# Editing a nanobody against a VbhA domain protein

The target is an antitoxin VbhA domain-containing protein from Campylobacterales.

Target sequence: MQKYPEVYSLEKSLAILEKYKDELSAEQYEQNRSIICNHAIEGMFANEQDIIDLIKVDKGEKTSDEIINEYKKEWGVL

Starting nanobody, numbered sequentially along the chain: QVQLVEYGGGSVQAGGYLRLSCVASGSIISDLVVGWYRQAPGKERELVASILPDDVTTYADSVKGRFTISRDNAKNTVYLQMNSLKPEDTAVYYCAAVGESGYSSGYWGQGTQVTVSS

Co-folded model of the target and the binder:
């Protein structure tokens, strides 16, 4: 499994999301952007792995519960 | 330095309404991601509503159809209109915000108490 560096700003999280824009519908992109922005208010900045996981949920490759459990683990580190 | 101040909290009976204001200074509120959060005694803080710089909004399921977030850029203010209030809405409400280049926790107001009695 490839490791991705941590992210420390909202700007960087959003730049990563944009790399995947062509894989998402406009609605999926907007929803993921809102999720990323809302977490950033609390100091949680999505890295590339987090964003890949959000896209997997959009595509049905992961469940929301699997993603939530992964975020709970990451939030405990912050 | 960004400062956020909440106004408009208070006590109302169930079925009533309140409008909260979040007034920003030290930054332009239209450049920020802004959220209203609430925390009831013994519960975790939860996101209630948010508004992005391009006016995209989100709402917690528990408040959809009853609460509306909006922004008045001329007054550098974000509002939370709360209609059809329920006792379950009783909490301290916080305004919070983050800009694109934030490297730490966002900016938080001190909170305003909302109490809804039966």
């Amino acid at each position: 499994m490839q490791k991705y560096p941590e992210v420390y700003s909202l700007e960087k999280s959003l730049a990563i999301l944009e790399k995947y824009k062509d894989e998402l519908s406009a609605e999926q992109y907007e929803q993921n952007r809102s999720i990323i922005c809302n977490h950033a208010i609390e100091g949680m900045f999505a890295n590339e792995q987090d964003i890949i996981d959000l896209i997997k949920v959009d595509k049905g490759e992961k469940t929301s519960d699997e993603i939530i459990n992964e975020y709970k683990k990451e939030w405990g580190v912050l | 330095q960004v400062q956020l101040v909440e106004y408009g909290g208070g006590s109302v009976q169930a079925g009533g309404y309140l409008r909260l204001s979040c007034v920003a200074s030290g930054s332009i509120i239209s450049d920020l991601v802004v959220g209203w959060y609430r925390q009831a005694p013994g519960k975790e803080r939860e996101l209630v509503a948010s508004i992005l710089p391009d006016d995209v909004t989100t709402y917690a399921d528990s408040v959809k159809g009853r609460f509306t977030i909006s922004r008045d850029n001329a007054k550098n203010t974000v509002y939370l209109q709360m209609n059809s209030l329920k006792p379950e809405d009783t909490a301290v409400y916080y305004c919070a915000a983050v800009g694109e280049s934030g490297y730490s926790s966002g900016y938080w107001g001190q909170g305003t108490q909302v109490t809804v009695s039966s």

All structures and effects described here are computed predictions rather than experimental measurements.

## Mutant 1: S50T

Is the predicted effect of S50T on affinity enhancing, neutral or detrimental?

Result: Detrimental. The binder's Ser50, in CDR2, hydrogen-bonds to target Asn38. Threonine keeps a hydroxyl, yet the mutant has no reliable placement on the target. Its extra methyl group may crowd the site.

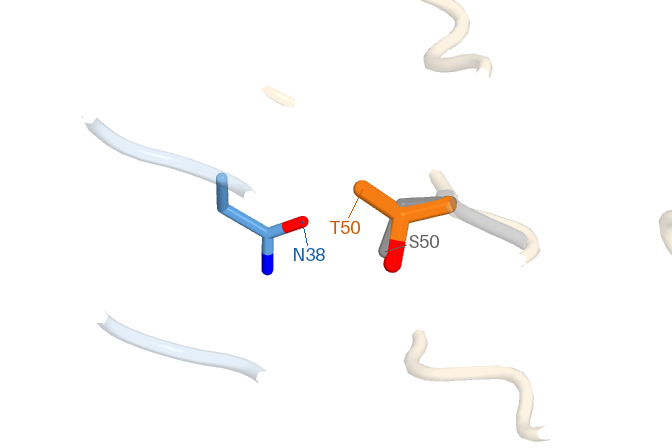
S50T is overlaid on the earlier pose near target Asn38, with the old side chain gray, the new one orange and the target blue. In every panel, a dashed line is a polar contact in that particular model; a bond that most other predictions lack is treated as absent in the text.

## Mutant 2: G106N

Is G106N worth pursuing for binding?

Result: Yes, it is predicted to bind better and becomes the baseline. In CDR3, Gly106 makes a backbone-to-backbone hydrogen bond with target Ile41, and Asn106 also bonds to that backbone. The binder's Glu100 trades packing on target Glu11 for Leu10 and gains a salt bridge to Arg33, while its Tyr103 leaves target Tyr8. The benefit may come from this wider rearrangement.

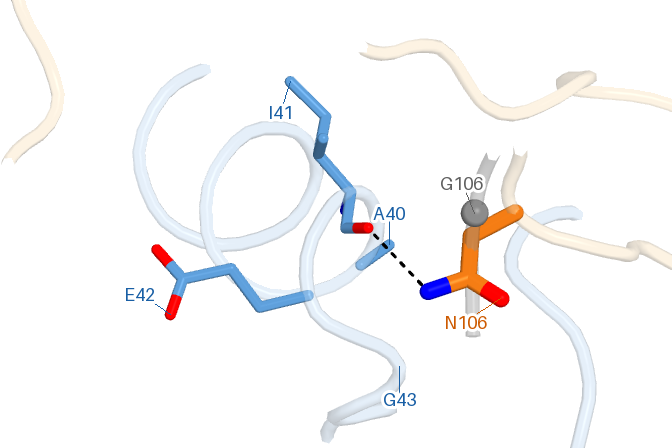
G106N is shown with target Ala40, Ile41, Glu42 and Gly43.

## Mutant 3: S104Y

Does S104Y improve or worsen predicted binding?

Result: It worsens it. Ser104 in CDR3 rests against target Phe45. Tyrosine keeps that contact and also reaches target Tyr8 and Ser9, so the added contacts bring no benefit, and they do not explain the decline.

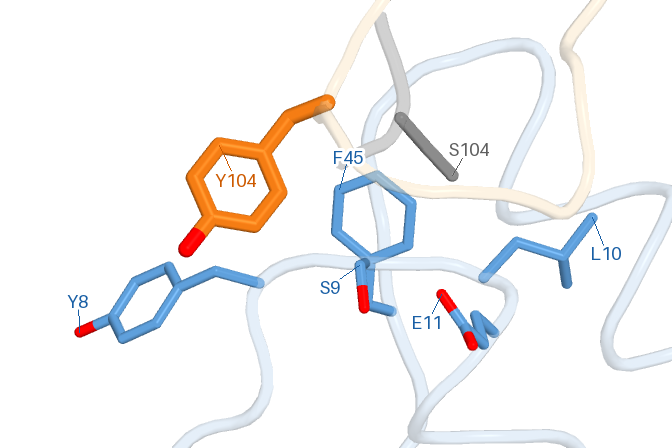
S104Y is shown with target Tyr8, Ser9 and Phe45.

## Mutant 4: S101E

How would you classify the computed effect of S101E on affinity?

Result: Enhancing, and the edit joins the baseline. Serine and glutamate alike only graze target Glu11 from this CDR3 position. The binder's Tyr103 returns to target Tyr8, while its Glu100 loses the salt bridge to target Arg33. An acid near another acid is an unlikely direct help, so the gain may be indirect.

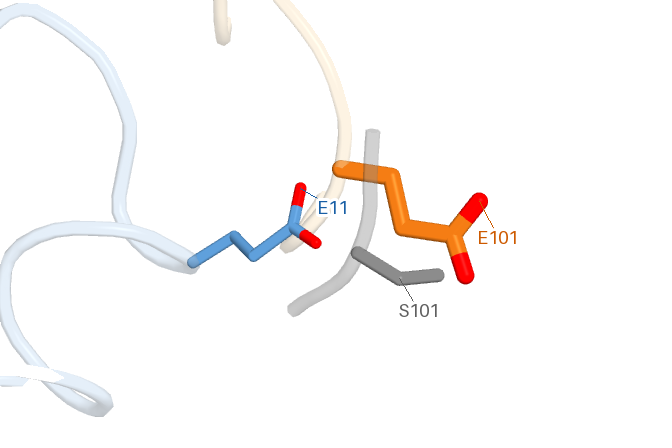
S101E is shown with target Glu11.

## Mutant 5: V33M

Is the V33M mutant worth pursuing?

Result: No, it is predicted to bind far worse. Val33 in CDR1 sits against Cys37 and Ile41 on a target helix. Methionine is also hydrophobic, but the model cannot dock this mutant convincingly, which suggests little room for a longer side chain.

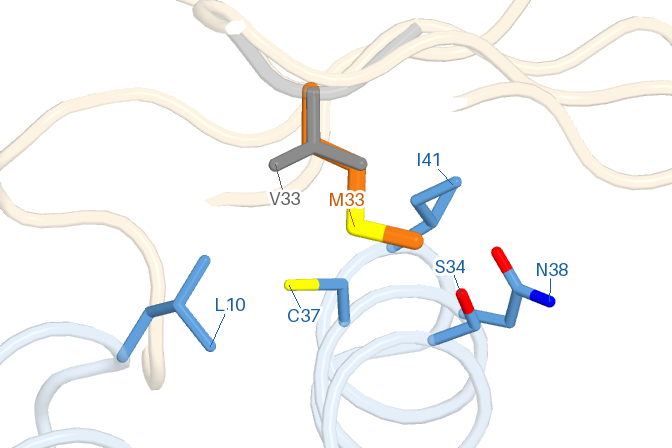
V33M is overlaid on the earlier pose near target Leu10, Cys37 and Ile41.

## Mutant 6: V33L

Can you tell whether V33L helps or harms modelled binding?

Result: It harms it greatly. Leucine is only one carbon larger than the valine touching target Cys37 and Ile41, yet the binding arrangement again becomes uncertain. Size and branching appear to matter here as well as hydrophobicity.

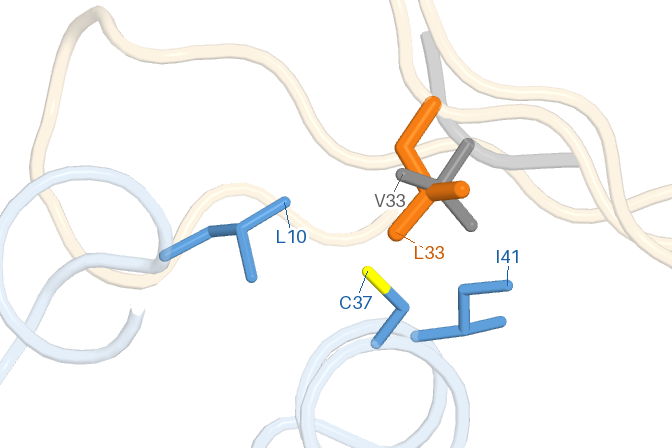
V33L is shown with target Leu10, Cys37 and Ile41.

## Mutant 7: V56Q

Classify the predicted effect of V56Q: enhancing, neutral or detrimental?

Result: Strongly detrimental. From CDR2, both valine and glutamine merely brush target Glu30, Arg33 and Ser34. The binder's Tyr103 loses its contact with target Tyr8, but so small a change hardly accounts for so large a drop.

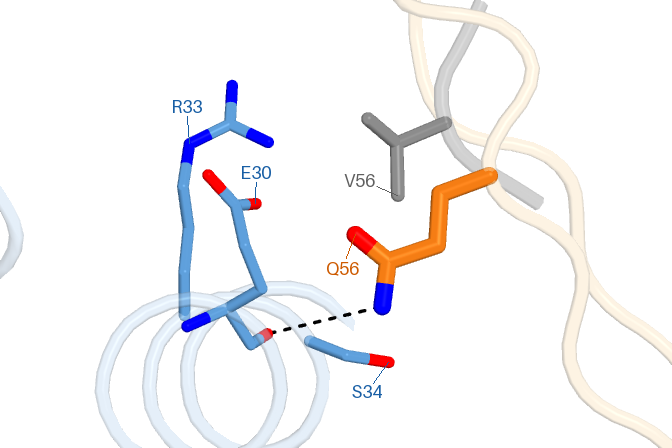
V56Q is shown with target Glu30, Arg33 and Ser34.

## Mutant 8: L52S

Is L52S worth pursuing for binding?

Result: No, its computed binding is much worse. Leu52 in CDR2 lies against target Cys37, and with serine no dependable complex emerges. A small polar side chain probably cannot replace leucine's hydrophobic cover.

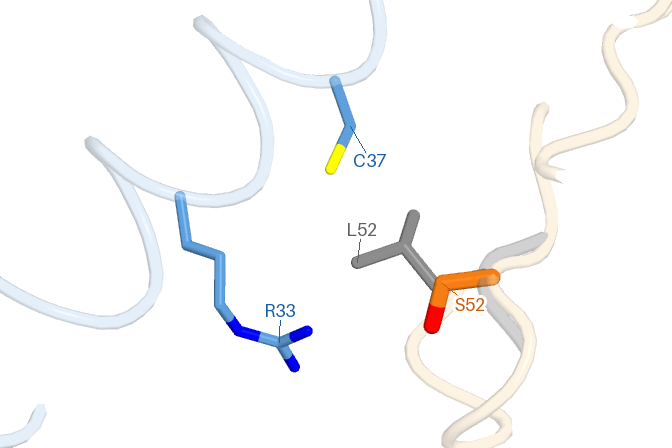
L52S is overlaid on the earlier pose near target Arg33 and Cys37.

## Mutant 9: T58R

Does T58R improve or worsen predicted binding?

Result: It worsens it sharply. Thr58 in CDR2 only lightly touches target Ser34 and Asn38, but arginine leaves the binder's placement in doubt. A long, charged side chain may not fit this close to the helix.

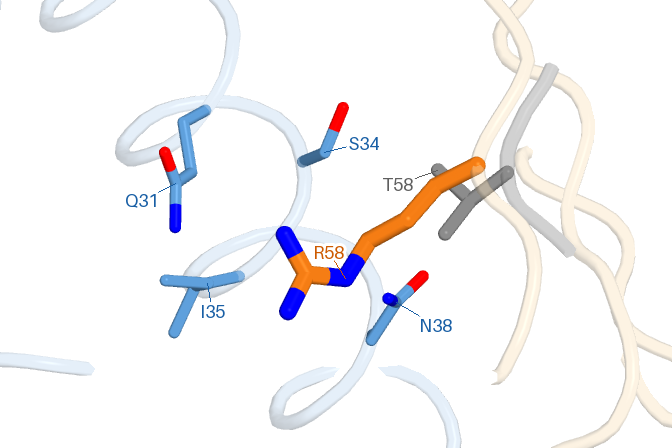
T58R is shown with target Gln31, Ser34, Ile35 and Asn38.

## Mutant 10: L52W

How would you classify the modelled effect of L52W on affinity?

Result: Strongly detrimental. Tryptophan offers more hydrophobic surface than the leucine against target Cys37, yet yields no trustworthy pose. With both serine and tryptophan faring badly, binder position 52 seems to need a nonpolar side chain of moderate size.

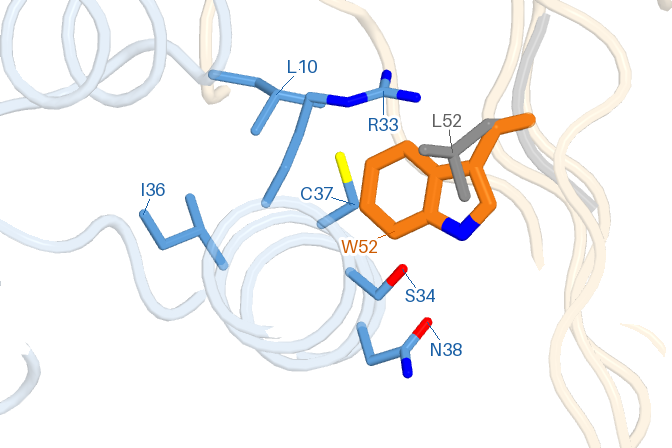
L52W is overlaid on the earlier pose near target Arg33, Ser34, Cys37 and Asn38.

## Mutant 11: E100V

Is the E100V mutant worth pursuing?

Result: Yes, it is expected to bind better and becomes the baseline. Like glutamate, valine at this CDR3 position packs against target Leu10 and makes a backbone-to-backbone hydrogen bond with Glu11. It plausibly suits a spot between a leucine and an acid better than a negative charge does. Elsewhere, the binder's Leu52 gains contact with target Arg33, its Tyr103 leaves target Tyr8, and its Ser104 loses a hydrogen bond to the target's Leu10 backbone.

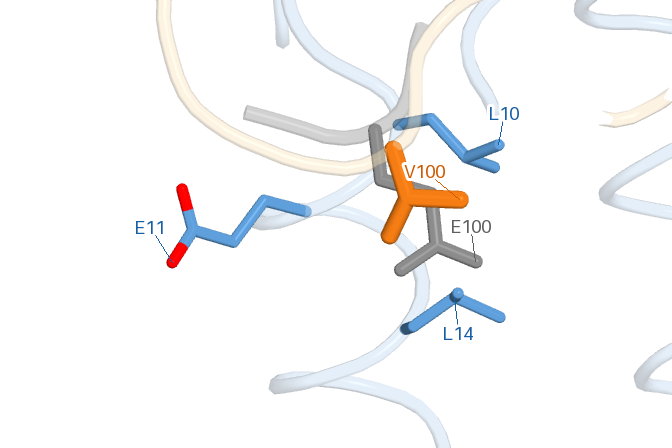
E100V is shown with target Leu10, Glu11 and Leu14.

## Mutant 12: L52D

Can you tell whether L52D helps or harms computed binding?

Result: It harms it greatly. The binder's Leu52 now touches both Arg33 and Cys37 of the target. Aspartate could in principle pair with the arginine, but the mutant does not settle into a credible complex. This again points to a need for leucine's nonpolar shape.

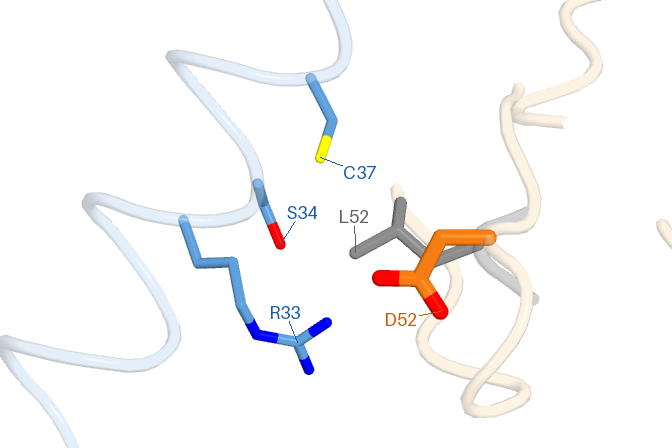
L52D is overlaid on the earlier pose near target Arg33, Ser34 and Cys37.

## Mutant 13: P53T, Y103E and S104N

Is the combined predicted effect of P53T, Y103E and S104N enhancing, neutral or detrimental?

Result: Enhancing, and all three enter the baseline. Position 53 in CDR2 makes no lasting target contact before or after. In CDR3, Glu103 packs against target Tyr8, where Tyr103 had no stable partner. Position 104 exchanges packing on target Ser9 for a backbone-to-backbone hydrogen bond with Tyr8.

Other contacts shift too. The binder's Val98 reaches target Phe45, its Val100 moves its packing from target Leu10 to Glu11, and its Glu101 comes close to the like charge of Glu11. The binder's Leu52 leaves target Arg33, and its Thr58 loses a hydrogen bond to target Asn38. A better fit to the target's Tyr8 loop may explain the gain, but no single edit can be credited.

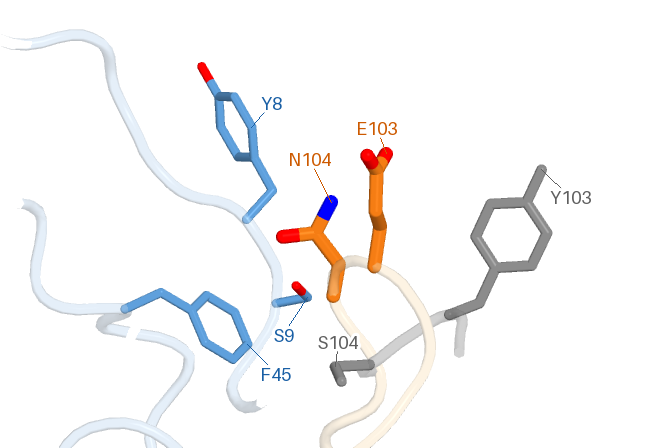
S104N and Y103E are shown with target Tyr8, Ser9 and Phe45, with the old binder overlaid on the new pose.

## Mutant 14: V56R

Is V56R worth pursuing for binding?

Result: No, it is predicted to bind far worse. The binder's Val56 now rests on target Glu30. Arginine might seem a natural partner for that acid, but the mutant has no well-defined position on the target. Together with V56Q, this suggests that long polar side chains fit poorly here.

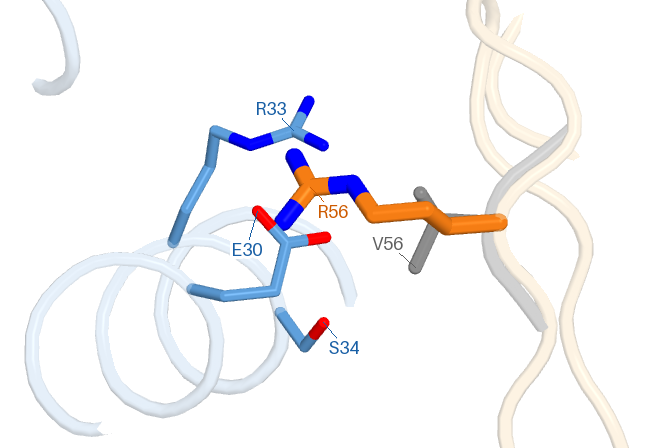
V56R is overlaid on the earlier pose near target Glu30, Arg33 and Ser34.

## Mutant 15: V34Y

Does V34Y improve or worsen modelled binding?

Result: Neither; it looks neutral, and the baseline stands. Valine and tyrosine at this CDR1 position each make only marginal contact with target Ile41. The side chain probably points away from the interface, unlike that of the binder's Val33 next door.

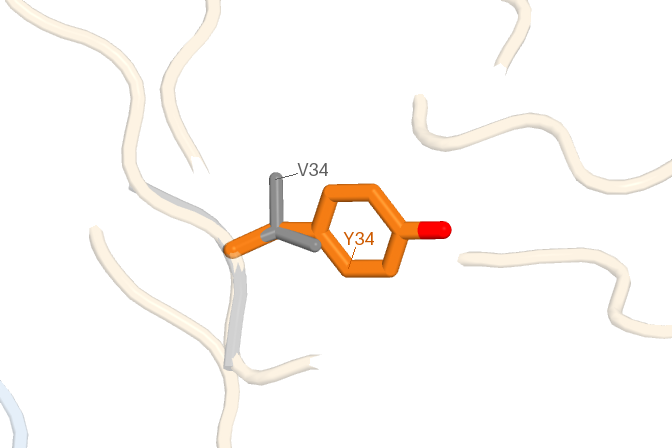
V34Y is shown with no target residue close enough to draw.

## Mutant 16: S30R, V56K and V100E

How would you classify the computed effect of S30R, V56K and V100E together?

Result: Detrimental. Position 30 in CDR1 has no persistent target contact as serine or arginine. Lys56 packs against target Glu30 as valine does. Glu100 keeps the backbone hydrogen bond with target Glu11 but loses valine's packing against it. Earlier single edits favor valine at both binder positions 56 and 100, so either change could contribute, though this mutant cannot separate them.

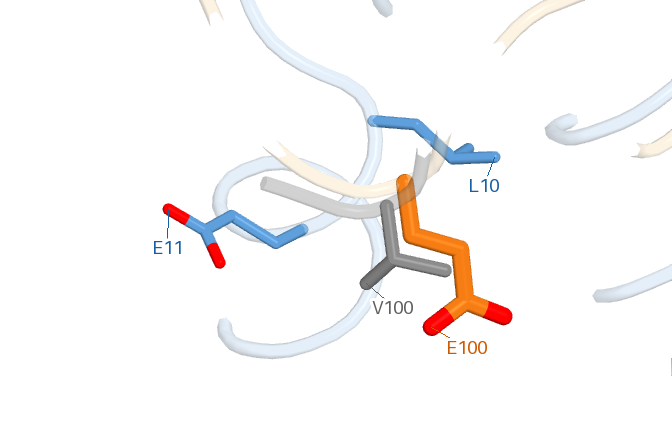
V100E is shown with target Leu10 and Glu11.

## Mutant 17: V33L

Is V33L worth pursuing on the present baseline?

Result: No, it is predicted to bind worse, though less severely than before. Leu33 keeps valine's contacts with target Cys37 and Ile41 and adds Leu10, while the binder's Asn106 reaches target Gly43. However, two framework contacts disappear: the Tyr37 hydrogen bond to target Glu42 and the Leu47 packing on target Asn38. The larger side chain may nudge the framework away from the helix.

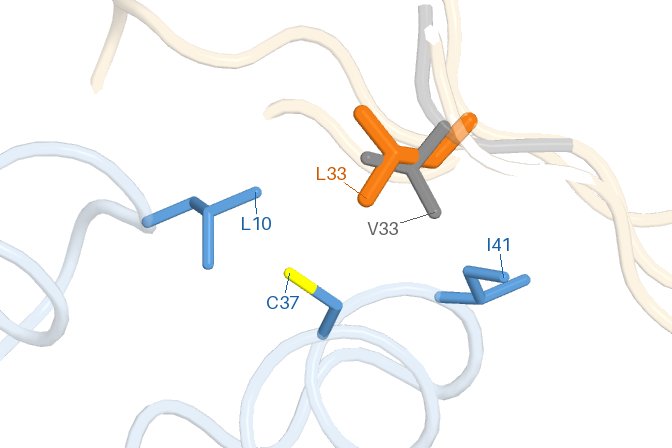
V33L is shown with target Leu10, Cys37 and Ile41.

## Mutant 18: G99D

Can you tell whether G99D helps or harms predicted binding?

Result: Neither; it is about unchanged, and the edit is not kept. Gly99 in CDR3 skims target Leu10, whereas aspartate has no consistent target contact. The binder's Asn104 gains packing on target Tyr8, and its Asn106 touches target Gly43 and bonds to the Ile41 backbone, with no net benefit.

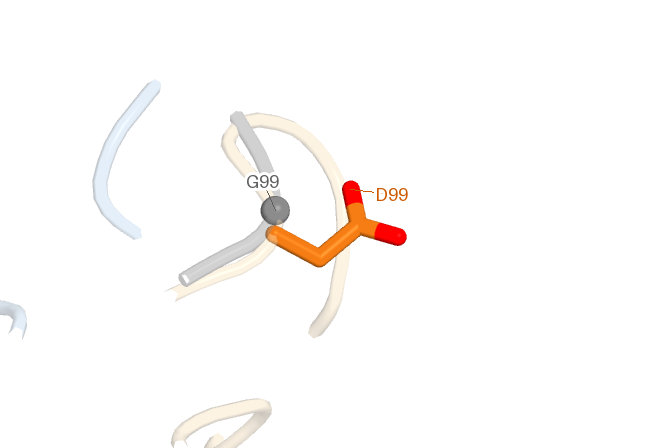
G99D is shown with no target residue close enough to draw.

## Mutant 19: A96M

Classify the modelled effect of A96M: enhancing, neutral or detrimental?

Result: Strongly detrimental. Ala96, at the base of CDR3, scarcely touches target Ile41, and with methionine the docking becomes unreliable. The space beside Ile41 may be too tight for a large side chain.

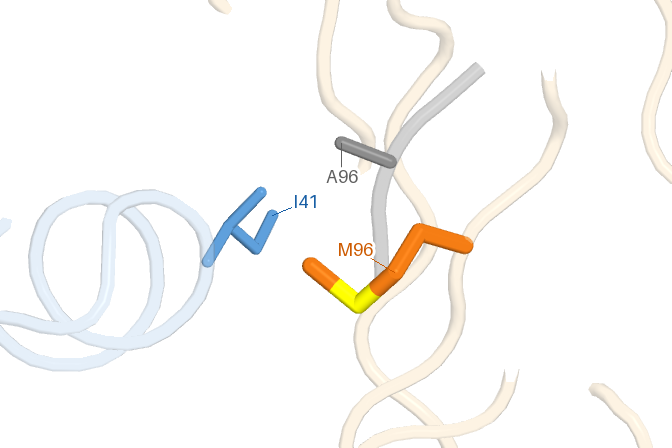
A96M is shown with target Ile41.

## The best design and what this target wants

The best design is mutant 13, which carries P53T, E100V, S101E, Y103E, S104N and G106N. It is predicted to bind far better than the starting nanobody, and its interface is modelled with confidence.

Final sequence: QVQLVEYGGGSVQAGGYLRLSCVASGSIISDLVVGWYRQAPGKERELVASILTDDVTTYADSVKGRFTISRDNAKNTVYLQMNSLKPEDTAVYYCAAVGVEGENSNYWGQGTQVTVSS

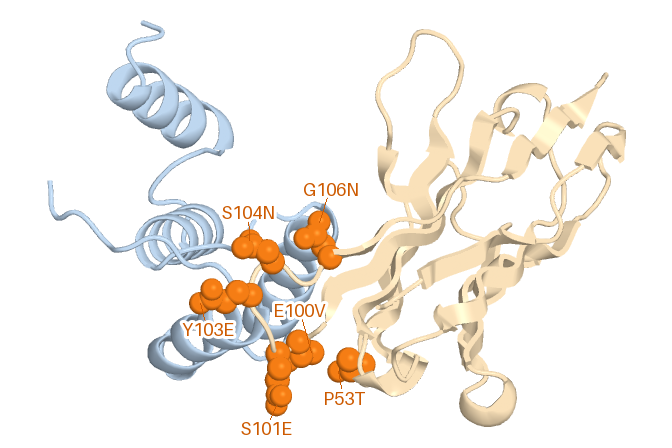
The final complex is shown with the target pale blue, the binder pale orange and the changed side chains as orange spheres.

The predictions favor compact hydrophobic side chains against the target helix bearing Cys37 and Ile41. The binder's Val33 covers both residues, its Leu52 meets Cys37, and its Val98 meets target Ala40, Ile41 and Phe45. Further along, the binder's Val56 rests on target Glu30.

Polar contacts surround this core. The binder's Ser50 hydrogen-bonds to target Asn38, and its Asp54 forms a salt bridge with target Arg33. In the framework, Tyr37 bonds to target Glu42 and the Asn38 backbone, Leu47 packs on target Asn38, and Trp108 on target Glu42.

Every improving mutant edits CDR3, much of which faces the target from Tyr8 to Glu11. The predictions favor valine over glutamate at binder position 100, with its backbone bonded to target Glu11. They also favor Glu103 and Asn104 at target Tyr8, although these are tested only together with Thr53. The binder's Glu101 and Asn106 each help for less clear reasons.

The predictions argue against enlarging binder positions 33, 50, 58 and 96, against tyrosine at 104, against long polar side chains at 56, and against small polar or bulky replacements for Leu52. On this target, they favor preserving a close fit over simply adding contacts.